Engineer: The site on this target is a chemical patchwork. Helices present leucine, alanine, valine and aromatic side chains, with glutamate, glutamine, lysine and arginine set among them. A binder has to cover the greasy parts without stranding the charged ones. The target is 2-oxo-4-hydroxy-4-carboxy-5-ureidoimidazoline decarboxylase from an Acidobacteriota bacterium, possibly just one domain of it. The binder is a nanobody, numbered sequentially along the chain shown.

Target: MERVRADAVSADEARALLRSCCGSSRWVDGMMAARPFVTHQGLLEAAQAAFQDFEPADWLEAFRHHPKIGDRDALRAKFADTRHLAAQEQAGVGDASNEMLAALAVENERYHQKFGYIFIVCATGLTAGQMLGMIRARQPNDPATELRTAASEQVKITALRLRGLGE

Starting nanobody: QVQLQESGGGLVQPGGSLRLSCIASGRTSLITSMGWFRQVPGKERTFVSGIDFILKTTYYVNSVKGRFTISRDRAKNTVYLQMNSLKPEDTAVYYCAAISLLLGKEYWGQGTQVTVSS

Computed backbone of the complex, before any changes:
């Protein structure tokens, strides 16, 4: 029988753990109301239900706050703006060229200016070239399509973070 | 595990209609979206239509907009594709797919043949 870390800690600690998975206050409140989760499957079911009534503002809150909640996540998010690609070099970004990193920085800024939020991608296992291809493919999207795409990526990011909480 | 079972394919004349069904069974509570892809022999499988359960929206490739309608019966764990005004270029094997973003898994059906010819 698996244990869920968020069940085994104080309410304040559980809230902090859940916020590190998704920065939306609505999502975190929904998760806290569903606690205890009992099993990893119960945790994931609560997570999916907690997204159910999201409005655009809830997604935007998640995009803005999720990478900046933890001290290490905040550092990685900070390097993910104009300079964040360099922090990935310490995390193993070793096959990216300087030209590719410069192009990512330009595309990230263009993306942010167009849509009003940072480029959201579940980047685990992606090369810098793959990320560059993805942001370029998404730049032409209309705002509603891109919000839906970014929201889907946020759900993937949340899913990855939650896997650590089932142990 | 999730199993997907398609039905509703067949032979139809141009301008005709078909309704595809895809029943999901097994551990379906974490499915985040379902949809339809199609494949003609010798070509890659391509997206046709999808319905996202979290975002509560439907998607269509441009060539089927206005002709095809995707819908969901939540109680039966079933997704339908109503295909109207069928054209010969709609001839393909149609595959149902389901995605669980929270499990990081995708599931595929076996496919059902749709043939549009005189």
């Amino acid at each position: 029988m698996e244990r869920v870390r968020a069940d085994a800690v104080s309410a304040d600690e559980a809230r902090a753990l859940l916020r590190s998975c998704c920065g939306s206050s609505r999502w975190v409140d929904g998760m806290m109301a569903a606690r205890p989760f009992v099993t990893h499957q119960g945790l994931l079911e609560a997570a999916q239900a907690a997204f159910q009534d999201f409005e655009p503002a809830d997604w935007l809150e998640a995009f803005r706050h999720h990478p900046k909640i933890g001290d290490r996540d905040a550092l990685r998010a900070k390097f993910a703006d104009t300079r964040h690609l360099a922090a990935q070099e310490q995390a193993g970004v070793g096959d990216a060229s300087n030209e590719m990193l410069a192009a990512l920085a330009v595309e990230n800024e263009r993306y942010h200016q167009k849509f009003g939020y940072i480029f959201i991608v579940c980047a685990t296992g992606l090369t810098a070239g793959q990320m560059l291809g993805m942001i370029r493919a998404r730049q032409p999207n209309d705002p509603a399509t891109e919000l839906r795409t970014a929201a889907s990526e946020q759900v993937k990011i949340t899913a990855l973070r939650l896997r650590g909480l089932g142990e | 595990q999730v199993q997907l079972q398609e039905s509703g394919g067949g032979l139809v004349q141009p301008g005709g209609s078909l309704r595809l069904s895809c029943i999901a069974s097994g551990r379906t509570s974490l499915i985040t979206s379902m949809g339809w892809f199609r494949q003609v022999p010798g070509k890659e499988r391509t997206f046709v239509s999808g319905i996202d359960f979290i975002l509560k929206t439907t998607y269509y490739v441009n060539s089927v907009k206005g002709r095809f309608t995707i819908s969901r019966d939540r109680a039966k764990n079933t997704v339908y594709l109503q295909m109207n005004s069928l054209k010969p270029e709609d001839t393909a094997v149609y595959y149902c797919a389901a995605i669980s973003l929270l499990l990081g898994k995708e599931y595929w059906g076996q496919g059902t043949q749709v043939t549009v010819s005189s």

Analyst: Everything here is computed, not measured: models generate the interfaces, and the binding effects are predicted by scoring them. The starting design is the first incumbent, and each edit is judged against the incumbent of its round.

Engineer: Start with CDR1. How does p.Leu30His look for binding?

Analyst: Poor; binding is predicted to deteriorate badly, and the incumbent stays. Leu30 packs against the target's Leu44 and Glu45. With His30 the model finds no pose it can trust, so there are no new contacts to read. A likely reason is that histidine is more polar and suits the greasy side of Leu44 less well.

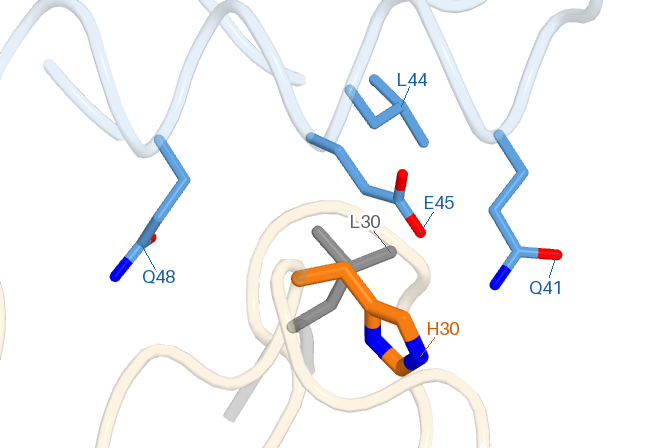
Close-up of p.Leu30His, with the old side chain gray, the new one orange and the target's Gln41, Leu44, Glu45 and Gln48 blue. Each close-up shows one of several predicted models, with close polar atoms joined by dashes; only those that persist from model to model count as bonds in the text.

Engineer: Next, a pair in CDR2 and CDR3. Does p.Tyr59Phe+p.Leu102Lys render the binder less effective at binding the target?

Analyst: Yes, much less effective, by prediction, so the incumbent is unchanged. Tyr59 hydrogen-bonds to the target's Arg148 and packs on it; phenylalanine has no hydroxyl to offer. Leu102 packs on Gln48, Val155 and Ala159, where lysine would bring a charge to a largely greasy contact. Either change could plausibly hurt, but the pair has no reliable modelled pose, and the round can't divide the blame.

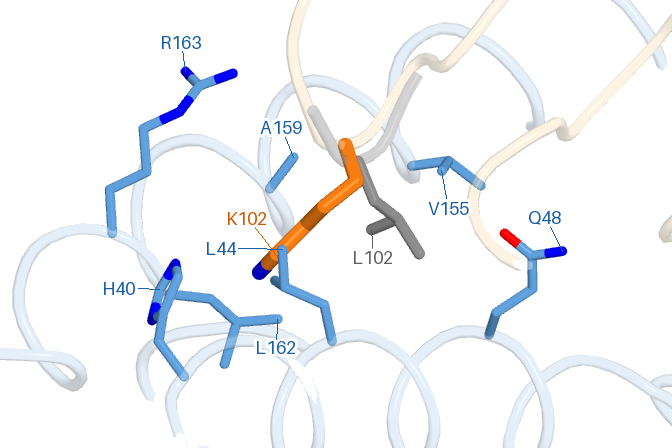
Close-up of p.Leu102Lys laid onto the earlier design's pose, with the target's His40, Leu44, Gln48, Val155, Ala159, Leu162 and Arg163.

Engineer: Back in CDR1, is p.Ile31Thr likely to hurt the interaction with the target?

Analyst: Yes, it likely hurts it, by a plain margin rather than a large one. The incumbent holds. The listed contact is the same before and after: the backbone of residue 31 hydrogen-bonds to the target's Gln48. The contacts therefore don't explain the loss, though threonine's smaller, more polar side chain may be part of it.

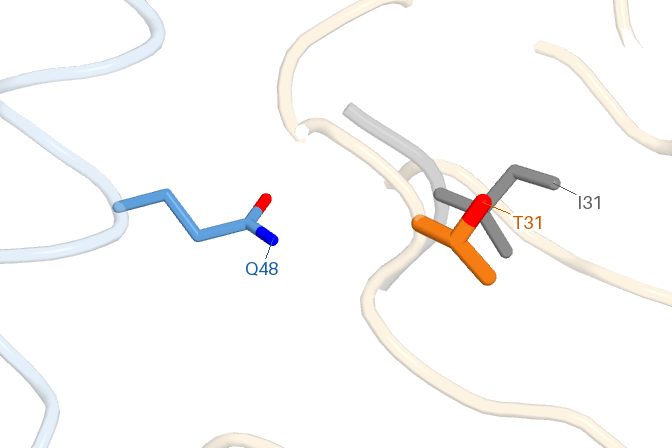
Close-up of p.Ile31Thr beside the target's Gln48.

Engineer: What would you expect if p.Leu30Ser were applied to the incumbent and tested against the target?

Analyst: Expect much weaker binding, likely; the incumbent stays. Again the packing of Leu30 on the target's Leu44 and Glu45 is at stake, and again no dependable pose emerges. Serine is small and polar, so it probably can't replace the greasy surface that leucine supplies.

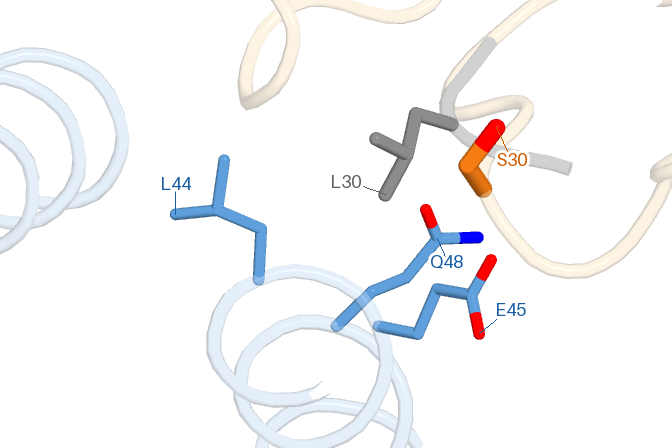
Close-up of p.Leu30Ser with the target's Leu44, Glu45 and Gln48.

Engineer: How does p.Leu30Gly+p.Leu102Arg look for binding?

Analyst: Poor; a large loss is predicted, and nothing is carried forward. Glycine removes the side chain that packs on Leu44 and Glu45 of the target. Arginine puts a positive charge where Leu102 packs on Gln48, Val155 and Ala159. Greasy contact is probably lost in both loops, but the model is unsure of the pose and the two effects can't be separated.

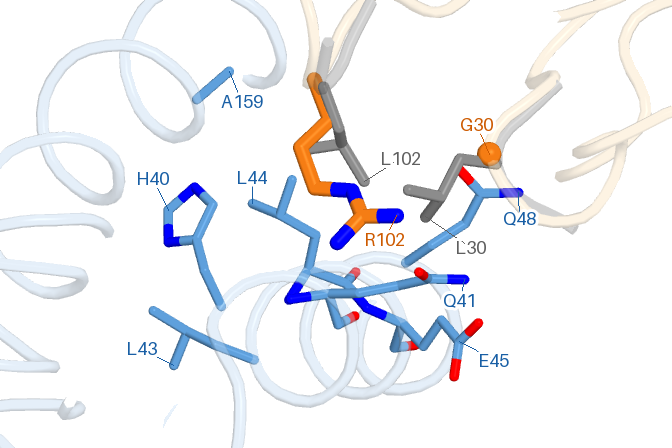
Close-up of p.Leu30Gly+p.Leu102Arg laid onto the earlier design's pose, with the target's His40, Gln41, Leu43, Leu44, Glu45, Gln48 and Ala159.

Engineer: Does p.Ser29Tyr+p.Leu55Met, one edit in CDR1 and one in CDR2, render the binder less effective?

Analyst: Yes, far less effective, as predicted, and the incumbent remains. Ser29 hydrogen-bonds to the target's Glu45 and packs on it, while Leu55 packs on Trp59 and Arg148. Methionine is still greasy, so the bulky tyrosine may be the harder change to absorb. That is only a suspicion: the pair was tried together, and its modelled pose is not trustworthy.

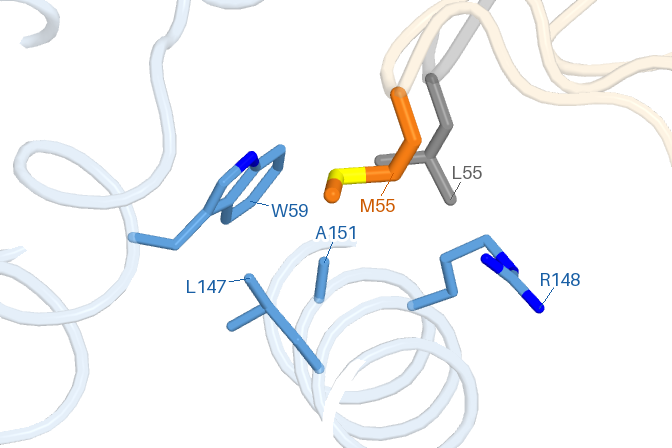
Close-up of p.Leu55Met with the target's Trp59, Leu147, Arg148 and Ala151.

Engineer: Keep the tyrosine but change its partner. Is p.Ser29Tyr+p.Leu55Thr likely to hurt the interaction?

Analyst: Yes, it likely hurts it, and severely; the incumbent stands. The same contacts are at risk: Ser29 with the target's Glu45, and Leu55 with Trp59 and Arg148. Threonine is shorter and more polar than leucine, so it probably covers Trp59 less well. With no firm pose and tyrosine present in both pairs, neither edit can be blamed alone.

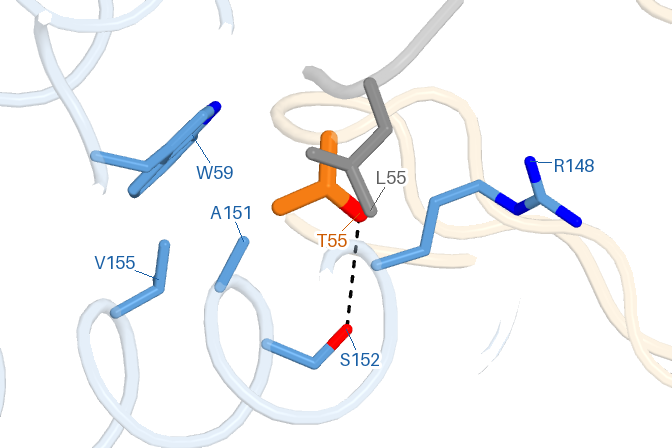
Close-up of p.Leu55Thr with the target's Trp59, Arg148, Ala151, Ser152 and Val155.

Engineer: What would you expect if p.Ser29Glu+p.Leu101Tyr were applied and tested?

Analyst: Expect much weaker binding, probably, with the incumbent kept. Glutamate at 29 would set a negative charge near the target's Glu45, which probably repels it. In CDR3, Leu101 packs on Val155 and Lys156, and tyrosine would be a larger, more polar replacement. No credible pose is predicted, so each edit's share stays unknown.

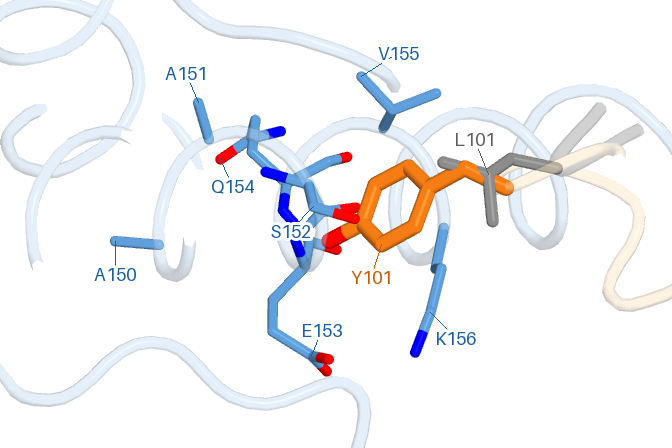
Close-up of p.Leu101Tyr laid onto the earlier design's pose, with the target's Ala150, Ala151, Ser152, Glu153, Gln154, Val155 and Lys156.

Engineer: Two edits within CDR2 now. How does p.Ile54Leu+p.Thr57Asp look for binding?

Analyst: Promising: binding is predicted to improve, and the pair becomes the incumbent. Thr57 merely packs on the target's Arg148, whereas Asp57 forms a salt bridge with it, a natural match of opposite charges. Ile54 touches Gln48, Phe51, Trp59 and Val155; Leu54 keeps only Phe51 and Trp59. Elsewhere, Leu30 gains packing on Gln48, Asp52 on Arg148 and Leu101 on Ser152. The salt bridge is a likely contributor, but the edits arrive together and can't be ranked.

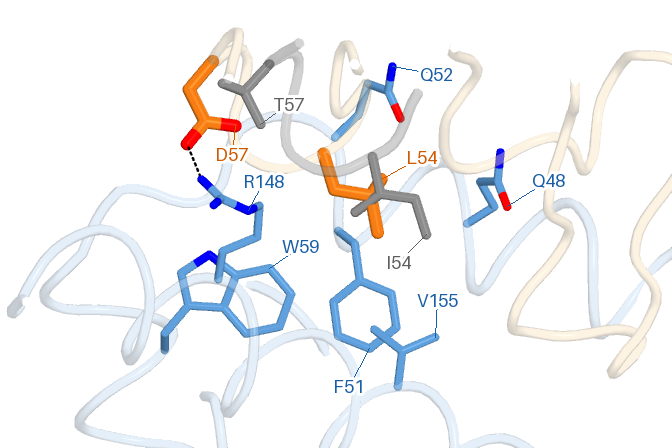
Close-up of p.Ile54Leu+p.Thr57Asp with the target's Gln48, Phe51, Gln52, Trp59, Arg148 and Val155.

Engineer: With Asp57 now in the incumbent, does p.Thr32Pro+p.Asp57Glu render the binder less effective?

Analyst: Yes, much less effective, by prediction, so Thr32 and Asp57 stay. Thr32, in CDR1, only grazes the target's Gln48, while Asp57 holds the salt bridge with Arg148. Glutamate keeps the charge but is longer; proline restricts the backbone and may disturb the loop. The pose is too uncertain to show which matters.

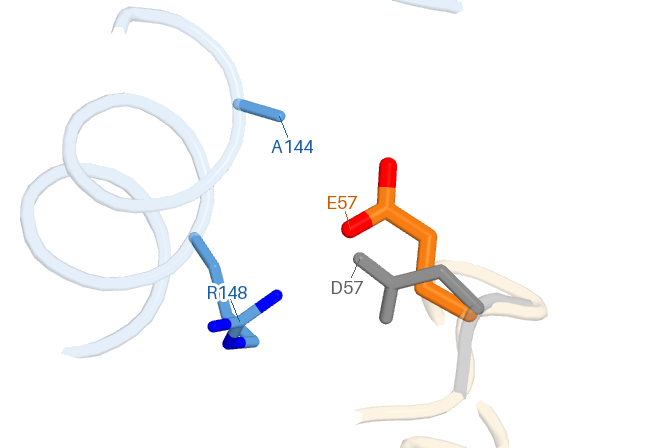
Close-up of p.Asp57Glu laid onto the earlier design's pose, with the target's Ala144 and Arg148.

Engineer: Asp52 sits in the same CDR2 loop. Is p.Asp52Asn likely to hurt the interaction?

Analyst: No, it should actually help, by the predictions, and Asn52 joins the incumbent. Both side chains pack on the target's Arg148, and a backbone hydrogen bond from Ser29 to Gln48 disappears. Those contacts don't explain the gain; on charge alone, aspartate might seem the better neighbor for arginine.

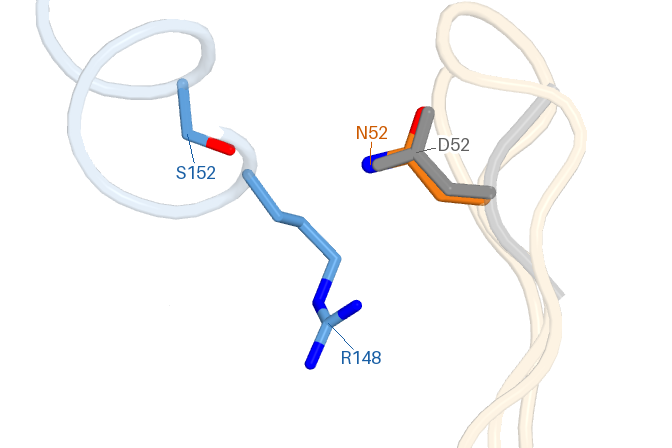
Close-up of p.Asp52Asn with the target's Arg148 and Ser152.

Engineer: What would you expect if p.Ser29Arg were applied to this incumbent and tested?

Analyst: Expect roughly unchanged binding; the incumbent keeps Ser29. The serine's hydrogen bond and packing on the target's Glu45 give way to a salt bridge from Arg29. The new attraction is probably offset by the cost of drawing both charges out of water.

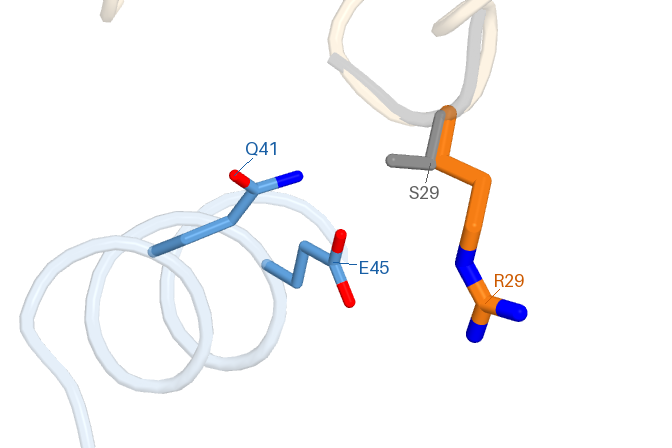
Close-up of p.Ser29Arg with the target's Gln41 and Glu45.

Engineer: And a neutral choice there: how does p.Ser29Asn look for binding?

Analyst: Unremarkable, with binding predicted to be about unchanged, so Ser29 stays. Asn29 hydrogen-bonds to the target's Glu45 and packs on it, just as serine does. One polar side chain probably stands in for the other.

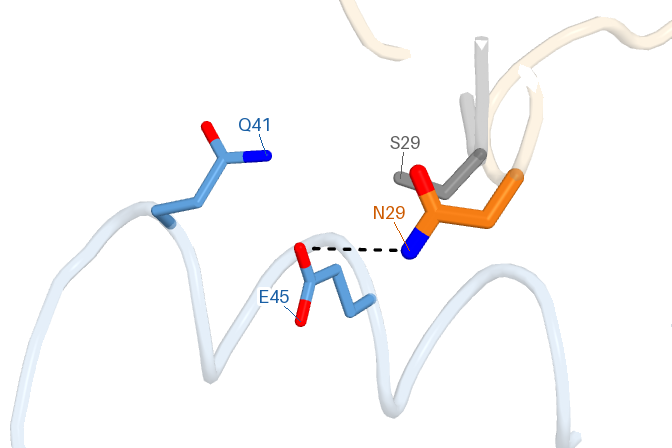
Close-up of p.Ser29Asn with the target's Gln41 and Glu45.

Engineer: In CDR3, does p.Leu103Glu render the binder less effective?

Analyst: No, more effective, according to the predictions, and Glu103 enters the incumbent. Leu103 makes only marginal contact with the target's Leu44; Glu103 lightly touches Gln41 as well as Leu44. With so little packing to lose, a polar side chain may simply suit this spot better than a greasy one.

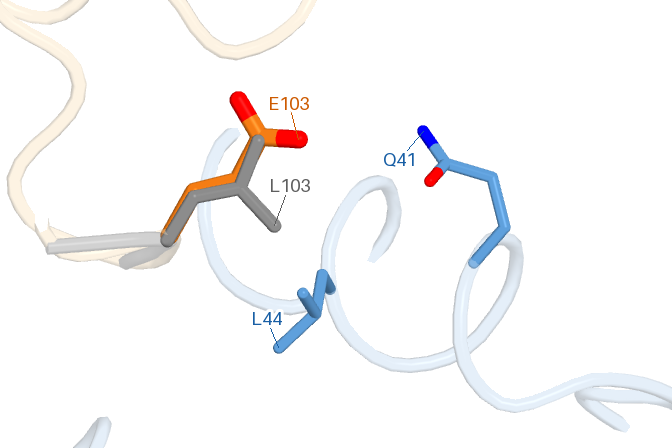
Close-up of p.Leu103Glu with the target's Gln41 and Leu44.

Engineer: Position 55 again, this time by itself. Is p.Leu55Tyr likely to hurt the interaction?

Analyst: Yes, it likely hurts it, and by a large margin; Leu55 stays. Tyr55 keeps the packing on the target's Trp59, Leu147 and Arg148 and adds Ala151. Yet Asn52 loses its packing on Arg148, and Leu54 its packing on Trp59. The larger ring probably disturbs its neighbors more than its extra contact repays.

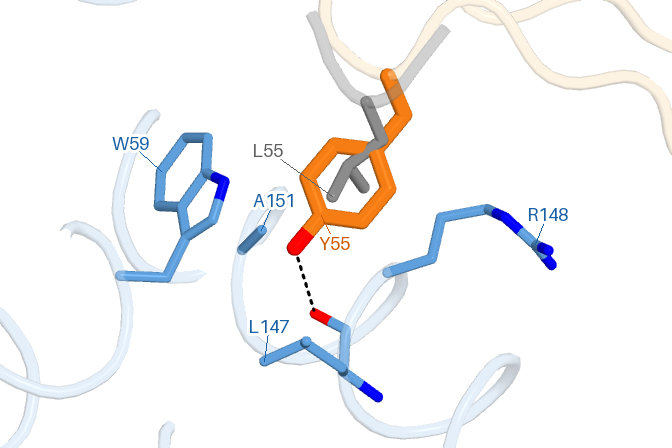
Close-up of p.Leu55Tyr with the target's Trp59, Leu147, Arg148 and Ala151.

Engineer: Which design stands as the overall best, then?

Analyst: The incumbent carrying p.Asp52Asn, p.Ile54Leu, p.Thr57Asp and p.Leu103Glu. It is predicted to bind far better than the starting design, with a confidently modelled interface.

Final nanobody: QVQLQESGGGLVQPGGSLRLSCIASGRTSLITSMGWFRQVPGKERTFVSGINFLLKDTYYVNSVKGRFTISRDRAKNTVYLQMNSLKPEDTAVYYCAAISLLEGKEYWGQGTQVTVSS

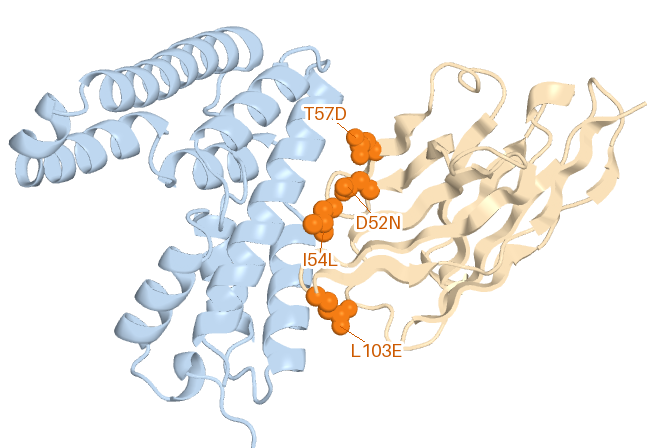
The whole final complex, with the target pale blue, the binder pale orange and the side chains that differ from the start as orange spheres.

Engineer: What does this target want from a binder?

Analyst: The predictions favor greasy side chains over the greasy patches. Leu30 is the clearest case: histidine and serine each fail there alone. Leu55 covers Trp59, Leu147 and Arg148, and tyrosine alone is a large loss; methionine and threonine fail only in company, so their own effects are open. Keeping Leu101 and Leu102 against the Val155 region looks prudent, though their replacements were never tested singly. Ile31 is favored over threonine.

Around the target's Arg148, the favored set is Asp57 for the salt bridge, with Asn52 and Tyr59 packing alongside. Asp57 came in with Leu54, and glutamate failed there only alongside Pro32, so neither verdict is clean. Facing Glu45, position 29 accepts serine, asparagine or arginine about equally; tyrosine and glutamate appear only in failing pairs. At lightly touching position 103, glutamate is favored over leucine.

What to avoid, on these predictions, is polar replacement of Leu30 and added bulk at 55. Positive charge at 102 is a reasonable suspect, but not an isolated one.